Designing a minibinder against RecO

A threonine flanked by aromatic side chains marks this site on RecO, a DNA repair protein from a Clostridiales bacterium. A 77-residue helical minibinder lies across it.

Target sequence: MEELTVTGIVLSSMPYKDKDKLIHIFSVELGVVTGILKGVSAPTSKLKFASQPFCFGKFDLVKAKDFYVVKGVDLVDTFFDLTSDYESYKLCSLMLEICKVVMKPNIISESLFLTLLKSLQNIVYSENVNAKLCIIKFMLTVLKIIGYELNFDTCDNCGLKFMGDIKFDVYSGTFRCSNCSGGVIVSKQDFVTLKIIQNTSFEKLNSVKVSLDCQDRIFELCLRDLSSRLNYKFKSFIE

Starting binder sequence: NEEEIEEEEEELEEKFKKFLKEFLKFLIEFLKVLKNGDNSETLEEKLEKLGYYMFRLERFIFRFDMLIEMLEEIEKK

Here is the predicted structure of the unmutated complex.
């Protein structure tokens, strides 16, 4: 019988048999693992809280054949206040969905875990930060982690530094200059704003001023690129 | 230690007061959504919003259970 403790965040939960729940725990040590919470549907269950998305803490696990049994949870943070605003809730739910899609079986990524944790902490605890800017930074960082970091310096097709109009080509997920075929014009405002966000730490996002229209356009650009790269249609947020 | 117990009781009382204020705000908000429904929303959008409020209710119930457990621990002393 193998027992271990992992540091993780619950990504999702679903009913399992009559009294149990299955949870997907995104852990630093093991990536995403499947845990069973036995008897958690009972009113007196001490593990009931571990069945909720966003539960961050230390999970005591016992390995079974293809899954783990959750024996205990030492709670660190539940991010309770993130759900007080419906738009923030939707954006944070999208981050969990992105992590679930990116983390394939047997993949371990401390960088993605820390990125998720930093993003949640920023949204809940930072003053004056816009949740949409946080998720834009999150998506840009995920793209970097999975090998598709956006290049703001040179055209993907010809390799020359950007001069004049800039286009984004959804099929390649890259920026292109006006001299190359393909892509849709991207405003200079949107291009520069994305570049600033990519080079700004999560802790300093509150200093970035962005119009609502620009936020919506660059959010959509990032989400479409990520969706294309992952071959996945995200359900958590539709404007 | 009587001083430690009094401090724990004061902290717990403040947590109960904060919880009650937040829960009442939530209930008022939820009732407004139930009464005033937005006819421009699709059925799917209405169900997603209802799911969000049910999720928040579950979190308030858990928080209340935790406060009751803390009270019970103090009473054992």
């Amino acid at each position: 019988m193998e027992e271990l403790t992992v540091t993780g965040i619950v990504l999702s939960s679903m009913p399992y048999k009559d009294k149990d729940k299955l949870i997907h725990i995104f852990s630093v040590e093991l990536g995403v693992v499947t845990g069973i919470l036995k008897g958690v549907s009972a009113p007196t269950s001490k593990l009931k809280f571990a069945s909720q998305p966003f539960c961050f803490g230390k999970f005591d696990l016992v390995k079974a054949k293809d899954f783990y049994v959750v024996k205990g949870v030492d709670l660190v943070d539940t991010f309770f206040d993130l759900t007080s605003d419906y738009e923030s809730y939707k954006l944070c739910s999208l981050m969990l969905e992105i992590c679930k899609v990116v983390m394939k079986p047997n993949i371990i990524s401390e960088s993605l875990f820390l990125t998720l944790l930093k993003s949640l902490q920023n949204i809940v605890y930072s003053e004056n930060v816009n949740a949409k800017l946080c998720i834009i930074k999150f998506m840009l960082t995920v793209l970097k982690i999975i090998g598709y970091e956006l290049n703001f310096d040179t055209c993907d097709n010809c390799g020359l530094k950007f001069m004049g109009d800039i286009k984004f080509d959804v099929y390649s997920g890259t920026f292109r200059c006006s001299n190359c075929s393909g892509g849709v014009i991207v405003s200079k405002q949107d291009f520069v704003t994305l570049k600033i966000i990519q080079n700004t730490s999560f802790e300093k996002l509150n200093s970035v001023k962005v119009s609502l229209d620009c936020q919506d356009r660059i959010f959509e650009l990032c989400l479409r690129d990520l969706s294309s790269r992952l071959n996945y249609k995200f359900k958590s947020f539709i404007e | 230690n009587e001083e430690e117990i009094e401090e724990e009781e004061e902290e717990l009382e403040e947590k109960f007061k904060k919880f009650l204020k937040e829960f009442l705000k939530f209930l008022i908000e939820f009732l407004k959504v139930l009464k005033n429904g937005d006819n421009s929303e699709t059925l799917e959008e209405k169900l997603e919003k209802l799911g969000y409020y049910m999720f928040r209710l579950e979190r308030f119930i858990f928080r209340f259970d935790m406060l009751i457990e803390m009270l019970e621990e103090i009473e054992k002393k």

All structures and outcomes here are computed predictions, and no binding was measured. Each candidate is compared with the baseline, the best design so far. Substitutions are always in the binder, on its second helix unless noted.

1. What does Phe55→Lys + Arg59→Met do? Phe55 rests against the target's Gln52, Pro53, Thr83 and Tyr89, while Arg59 touches its Phe80 and hydrogen-bonds to its Thr78 backbone. The pair is predicted to diminish binding, and no reliable pose emerges. A charge may suit the ring's largely nonpolar surroundings poorly, though either substitution could be responsible.

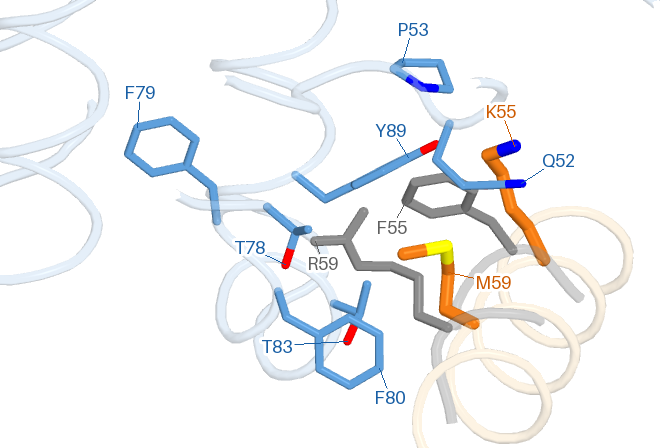
Phe55→Lys + Arg59→Met near the target's Pro53, Phe80 and Tyr89, with old side chains gray, new ones orange and target residues blue. In every panel, a dashed line is a polar contact in that particular model; the text goes by what most predictions agree on, which may be fewer bonds.

2. How does Phe62→Asn fare, replacing a ring that leans on the target's Phe49? Predicted affinity increases greatly, and this candidate becomes the baseline. Asn62 keeps that contact, reaches the target's Lys48 and hydrogen-bonds to its Gln52. A small amide probably fits this partly polar spot better than a bulky ring.

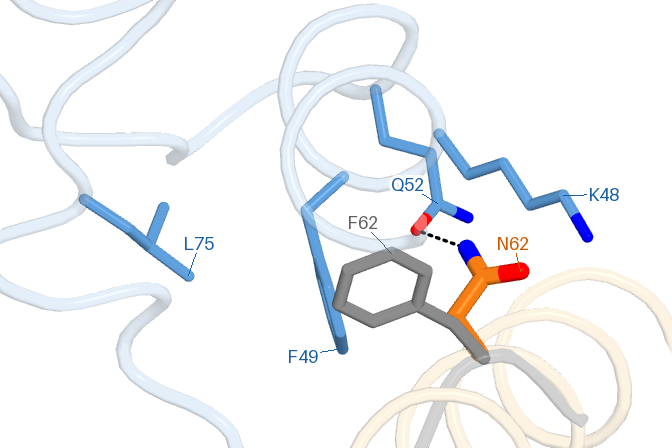
Phe62→Asn beside the target's Lys48, Phe49 and Gln52.

3. What follows from Phe55→Arg + Glu58→Leu? Phe55 now also touches the target's Phe54, and Glu58 hydrogen-bonds to its Gln52. The candidate is predicted to bind far worse and cannot be placed with confidence. A positive charge replacing the ring is again a suspect, but the two effects are not separated here.

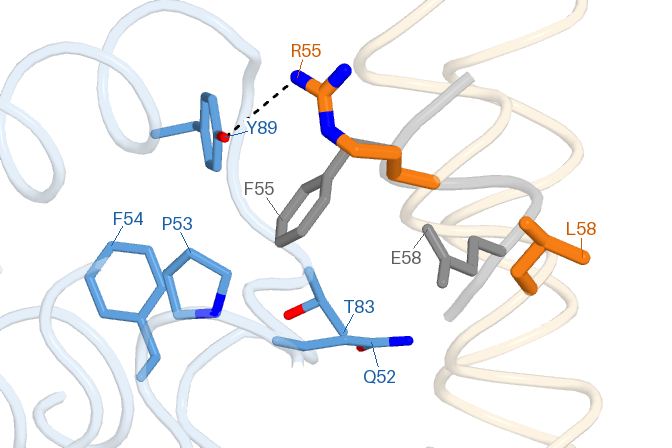
Phe55→Arg + Glu58→Leu with the target's Gln52, Pro53, Phe54 and Tyr89.

4. What about Glu44→Asp + Phe55→Tyr? Glu44 has no stable contact, while Phe55 lies in the patch around the target's Pro53. Predicted affinity decreases sharply. Tyr55 hydrogen-bonds to the Pro53 backbone but loses the target's Phe54, and binder Glu58 trades its bond to Gln52 for a salt bridge with the target's Lys21. The hydroxyl may shift the ring, or aspartate may weaken the helix.

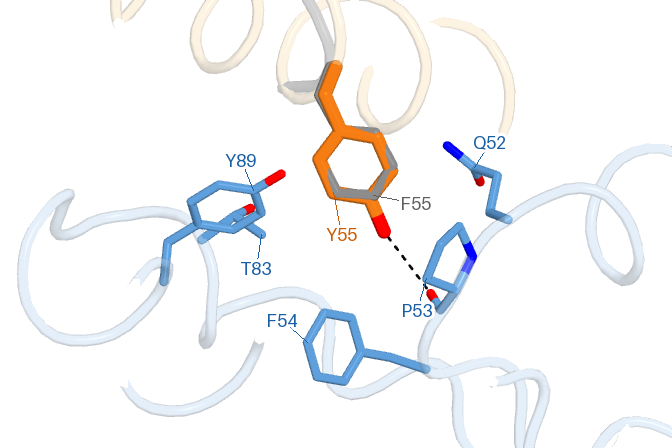
Phe55→Tyr among the target's Pro53, Phe54, Thr83 and Tyr89.

5. Does Ile68→Tyr matter, given that Ile68 makes no lasting contact with the target? It is predicted to diminish binding. Tyr68 makes none either, but binder Asp65 loses its salt bridge to the target's Lys48, and binder Glu69 its bonds to the target's Ser45. Despite new contacts elsewhere, the larger ring may unsettle this end of the helix.

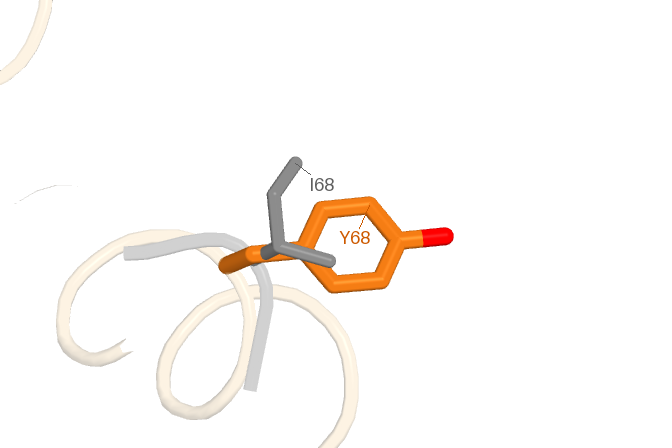
Ile68→Tyr, with no target residue near enough to draw.

6. What happens with Arg56→Ala + Arg59→Gln? Arg56 touches the target's Thr83 and Ser84, bonding to the Thr83 backbone; Arg59 bonds to its Thr78 and Phe79 backbone. The pair is predicted to boost binding and joins Asn62 in the baseline. Ala56 sits against Thr83, and Gln59 takes over from Asn62 in bonding to the target's Gln52. On the first helix, Leu12 now meets the target's Phe80 and Lys15 pairs with its Asp81. Shorter side chains may let the binder settle closer, though neither substitution can be credited alone.

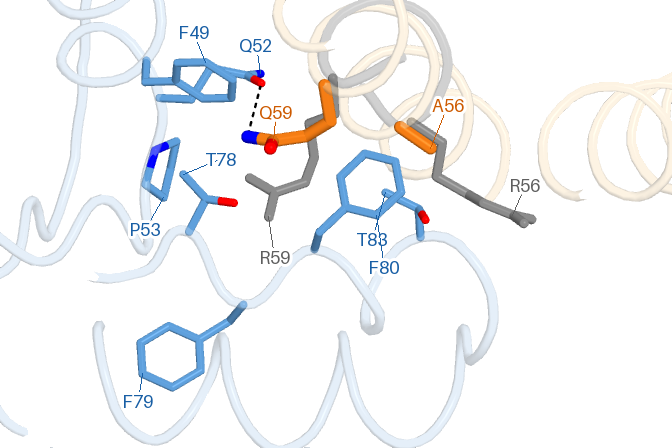
Arg56→Ala + Arg59→Gln near the target's Gln52, Thr78, Phe80 and Thr83.

7. How does Glu48→Phe compare, when Glu48 forms a salt bridge with the target's Lys235? Predicted affinity is essentially unchanged, so the baseline stays. The ring meets the target's Tyr86, Tyr89, Lys90, Ser236 and Ile238. This packing perhaps just offsets the lost bridge and polar contacts that disappear elsewhere.

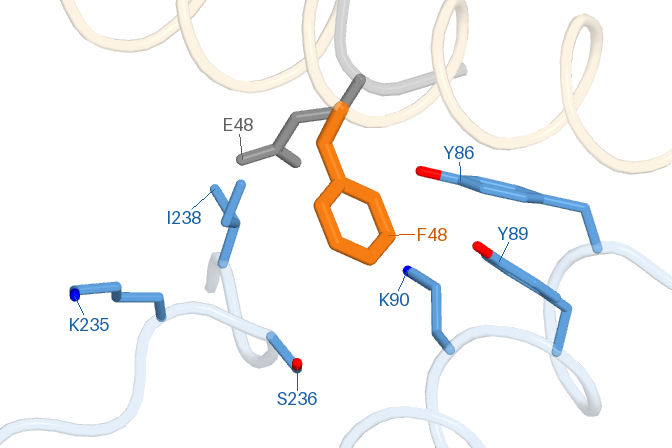
Glu48→Phe with the target's Tyr86, Tyr89, Lys235 and Ile238.

8. What is the effect of Tyr52→Val? Tyr52 nestles against the target's Thr83, Tyr86 and Tyr89 and hydrogen-bonds to its backbone from Leu82 through Tyr86. The candidate is predicted to bind much worse. Valine retains only the contacts with the two tyrosines and is probably too short to fill the space.

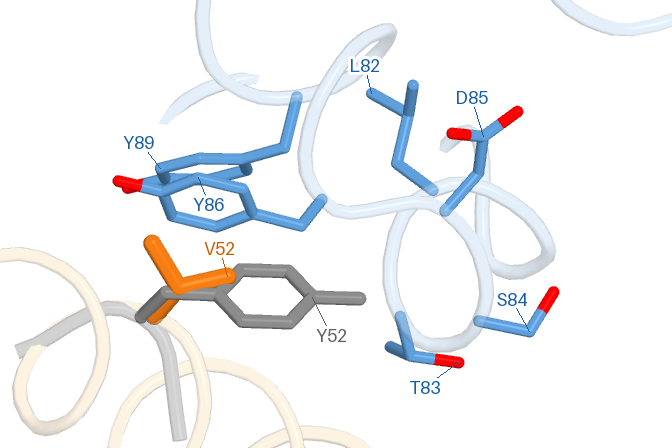
Tyr52→Val beside the target's Thr83, Tyr86 and Tyr89.

9. Where does Glu58→Arg + Gln59→Tyr lead? Both original residues hydrogen-bond to the target's Gln52, and Glu58 also to its Ser51. Predicted affinity decreases steeply. Those bonds vanish, although Tyr59 finds the backbone of the target's Pro53 and Thr78. Added bulk or the reversed charge may disturb the fit, since binder Phe55 also loses touch with Gln52.

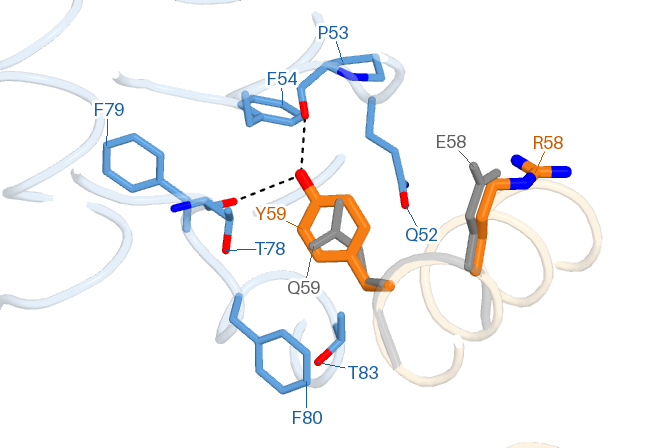
Glu58→Arg + Gln59→Tyr around the target's Gln52, Pro53, Thr78 and Phe80.

10. What does Ala56→Asn do where alanine's methyl meets the target's Thr83? It is predicted to diminish binding greatly. Asn56 adds a hydrogen bond to the Thr83 backbone, but binder Leu12 and Lys15 lose the target's Phe80 and Asp81. Even modest extra bulk seems to interfere with close approach.

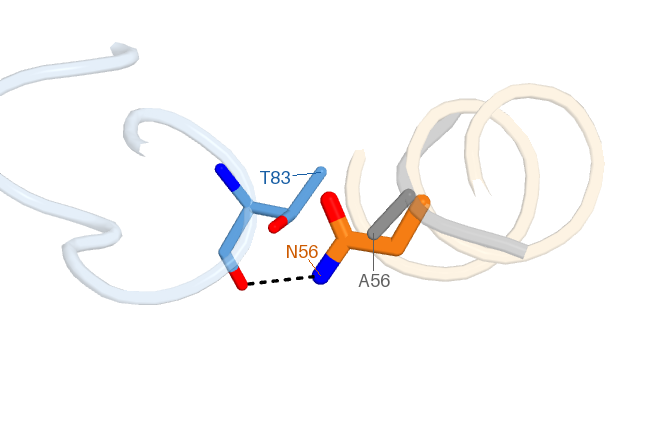
Ala56→Asn next to the target's Thr83.

11. And Ala56→Trp, at that same contact with the target's Thr83? This candidate is predicted to bind far worse. The indole spreads over the target's Phe80, Leu82, Thr83 and Tyr89, while binder Tyr52 loses some backbone bonds and Gln59 loses Thr83. It likely crowds its neighbors out of position.

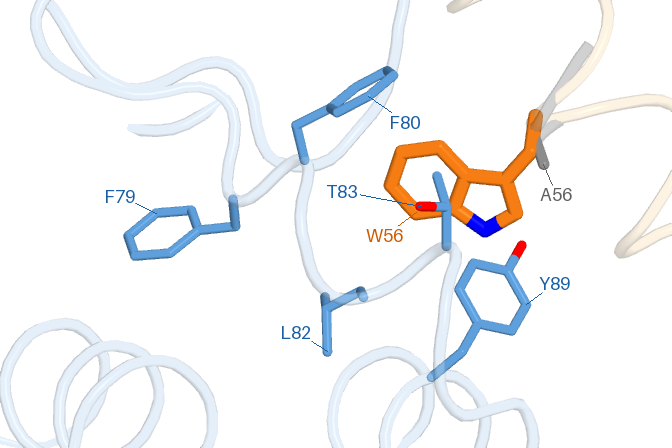
Ala56→Trp among the target's Phe80, Leu82, Thr83 and Tyr89.

12. What comes of Glu44→Ala, when Glu44 only grazes the target's Lys235? Predicted affinity holds steady, and the baseline is retained. Ala44 has no persistent contact, and the bridge from binder Lys15 to the target's Asp81 drops out. Neither interaction appears essential.

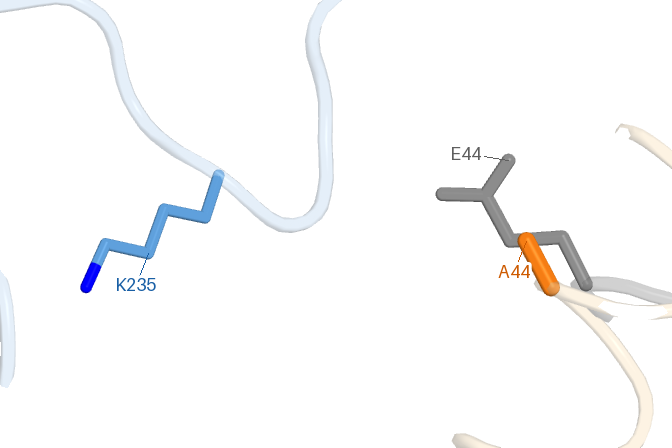
Glu44→Ala near the target's Lys235.

13. How does Tyr52→Phe fare, removing the hydroxyl from a residue bonded to the target's Leu82 to Tyr86 backbone? It is predicted to bind about equally well and is not carried forward. The hydrogen bonds go, but the ring contacts the target's Thr83, Asp85, Tyr86 and Tyr89. Set beside valine, this suggests that aromatic packing matters more than the hydroxyl.

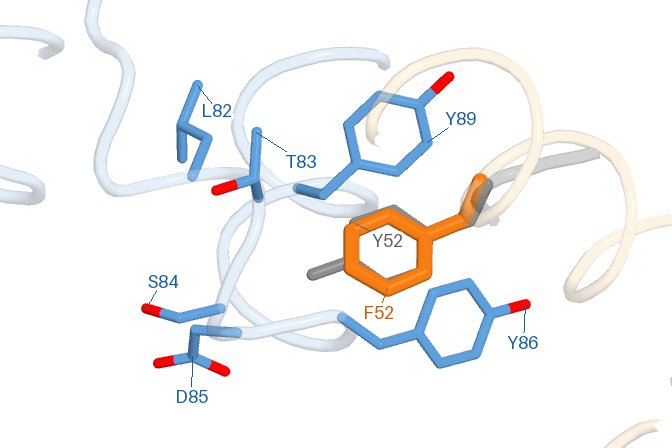
Tyr52→Phe with the target's Thr83, Asp85, Tyr86 and Tyr89.

14. What does Glu58→Leu do alone, replacing the side chain that bonds to the target's Ser51 and Gln52? Predicted affinity stays level, leaving the baseline in place. Leucine still touches Gln52, which gains a bond to the backbone of binder Phe55. This tolerance points to Arg55 as the likelier problem in candidate 3, although that baseline differed.

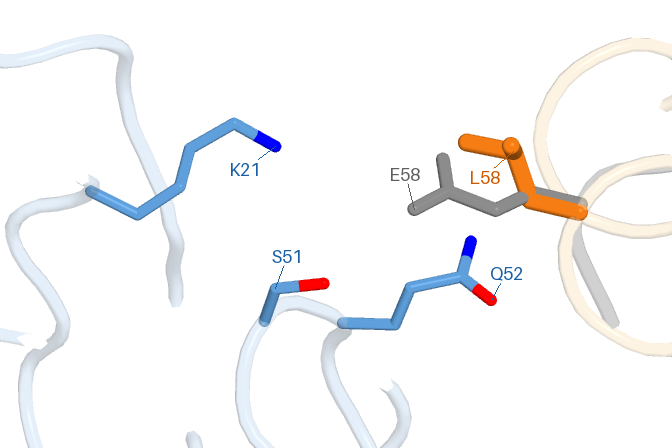
Glu58→Leu near the target's Lys21, Ser51 and Gln52.

15. What results from Ile5→Val + Met54→Lys? Neither Ile5, on the first helix, nor Met54 is in regular contact with the target. The pair is predicted to diminish binding severely. The replacements make no steady contact either, and binder Leu12 and Lys15 lose their partners. Disturbed packing between the binder's helices is possible, but the contacts do not establish a cause.

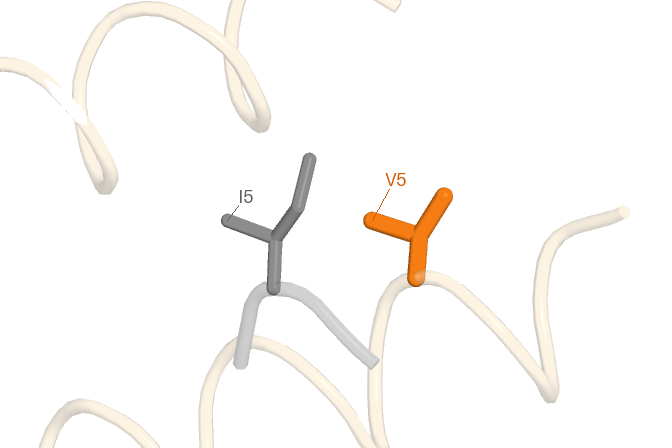
Ile5→Val with the old binder laid onto the new pose and no target residue near enough to draw.

16. What does Glu48→Phe + Met66→Phe bring? Glu48 pairs with the target's Lys235, and Met66 rests on its Phe49. Predicted affinity is much the same, and neither substitution is kept. Phe48 again reaches the target's Tyr86 and Tyr89, while Phe66 touches its Ser45 and Phe49. Both edges of the site seem to accept a ring without rewarding it.

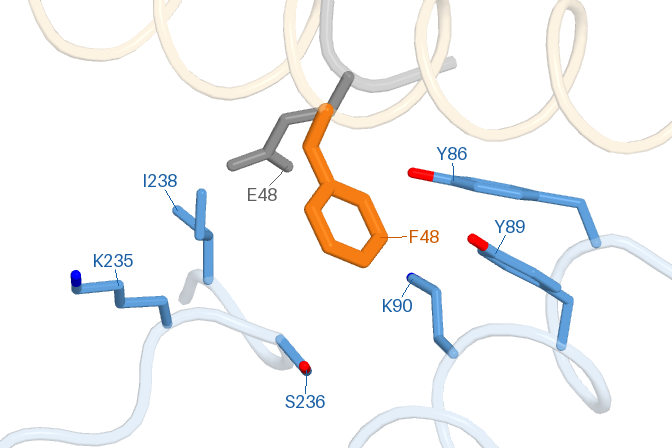
Glu48→Phe beside the target's Tyr86, Tyr89, Lys90 and Lys235.

The best design overall is candidate 6, carrying Arg56→Ala + Arg59→Gln + Phe62→Asn. It is predicted to bind far better than the starting design, with a confidently modelled interface.

Final binder sequence: NEEEIEEEEEELEEKFKKFLKEFLKFLIEFLKVLKNGDNSETLEEKLEKLGYYMFALEQFINRFDMLIEMLEEIEKK

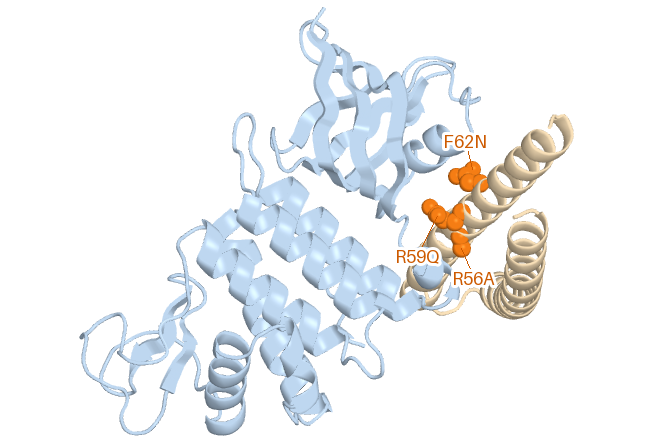
The final complex, with the target pale blue, the binder pale orange and side chains that differ from the start as orange spheres.

Against this target, the predictions favor an aromatic ring at binder position 52, either tyrosine or phenylalanine, against the target's Thr83, Tyr86 and Tyr89. They favor keeping Phe55 over the target's Pro53 and Phe54, though its replacements were only tried alongside other substitutions. Between the rings and along the helix, they favor compact side chains: alanine at 56 against the target's Thr83, glutamine at 59 (introduced with that alanine) near its Gln52 and Phe80, and asparagine at 62 by its Lys48 and Phe49. Binder positions 44, 48, 58 and 66 tolerate some variation.

The predictions argue against trading the ring at 52 for valine, enlarging 56 and, less certainly, putting a positive charge at 55. Residues away from the interface also deserve care, and extra contacts bring no predicted benefit when they appear to come at the cost of the surrounding fit.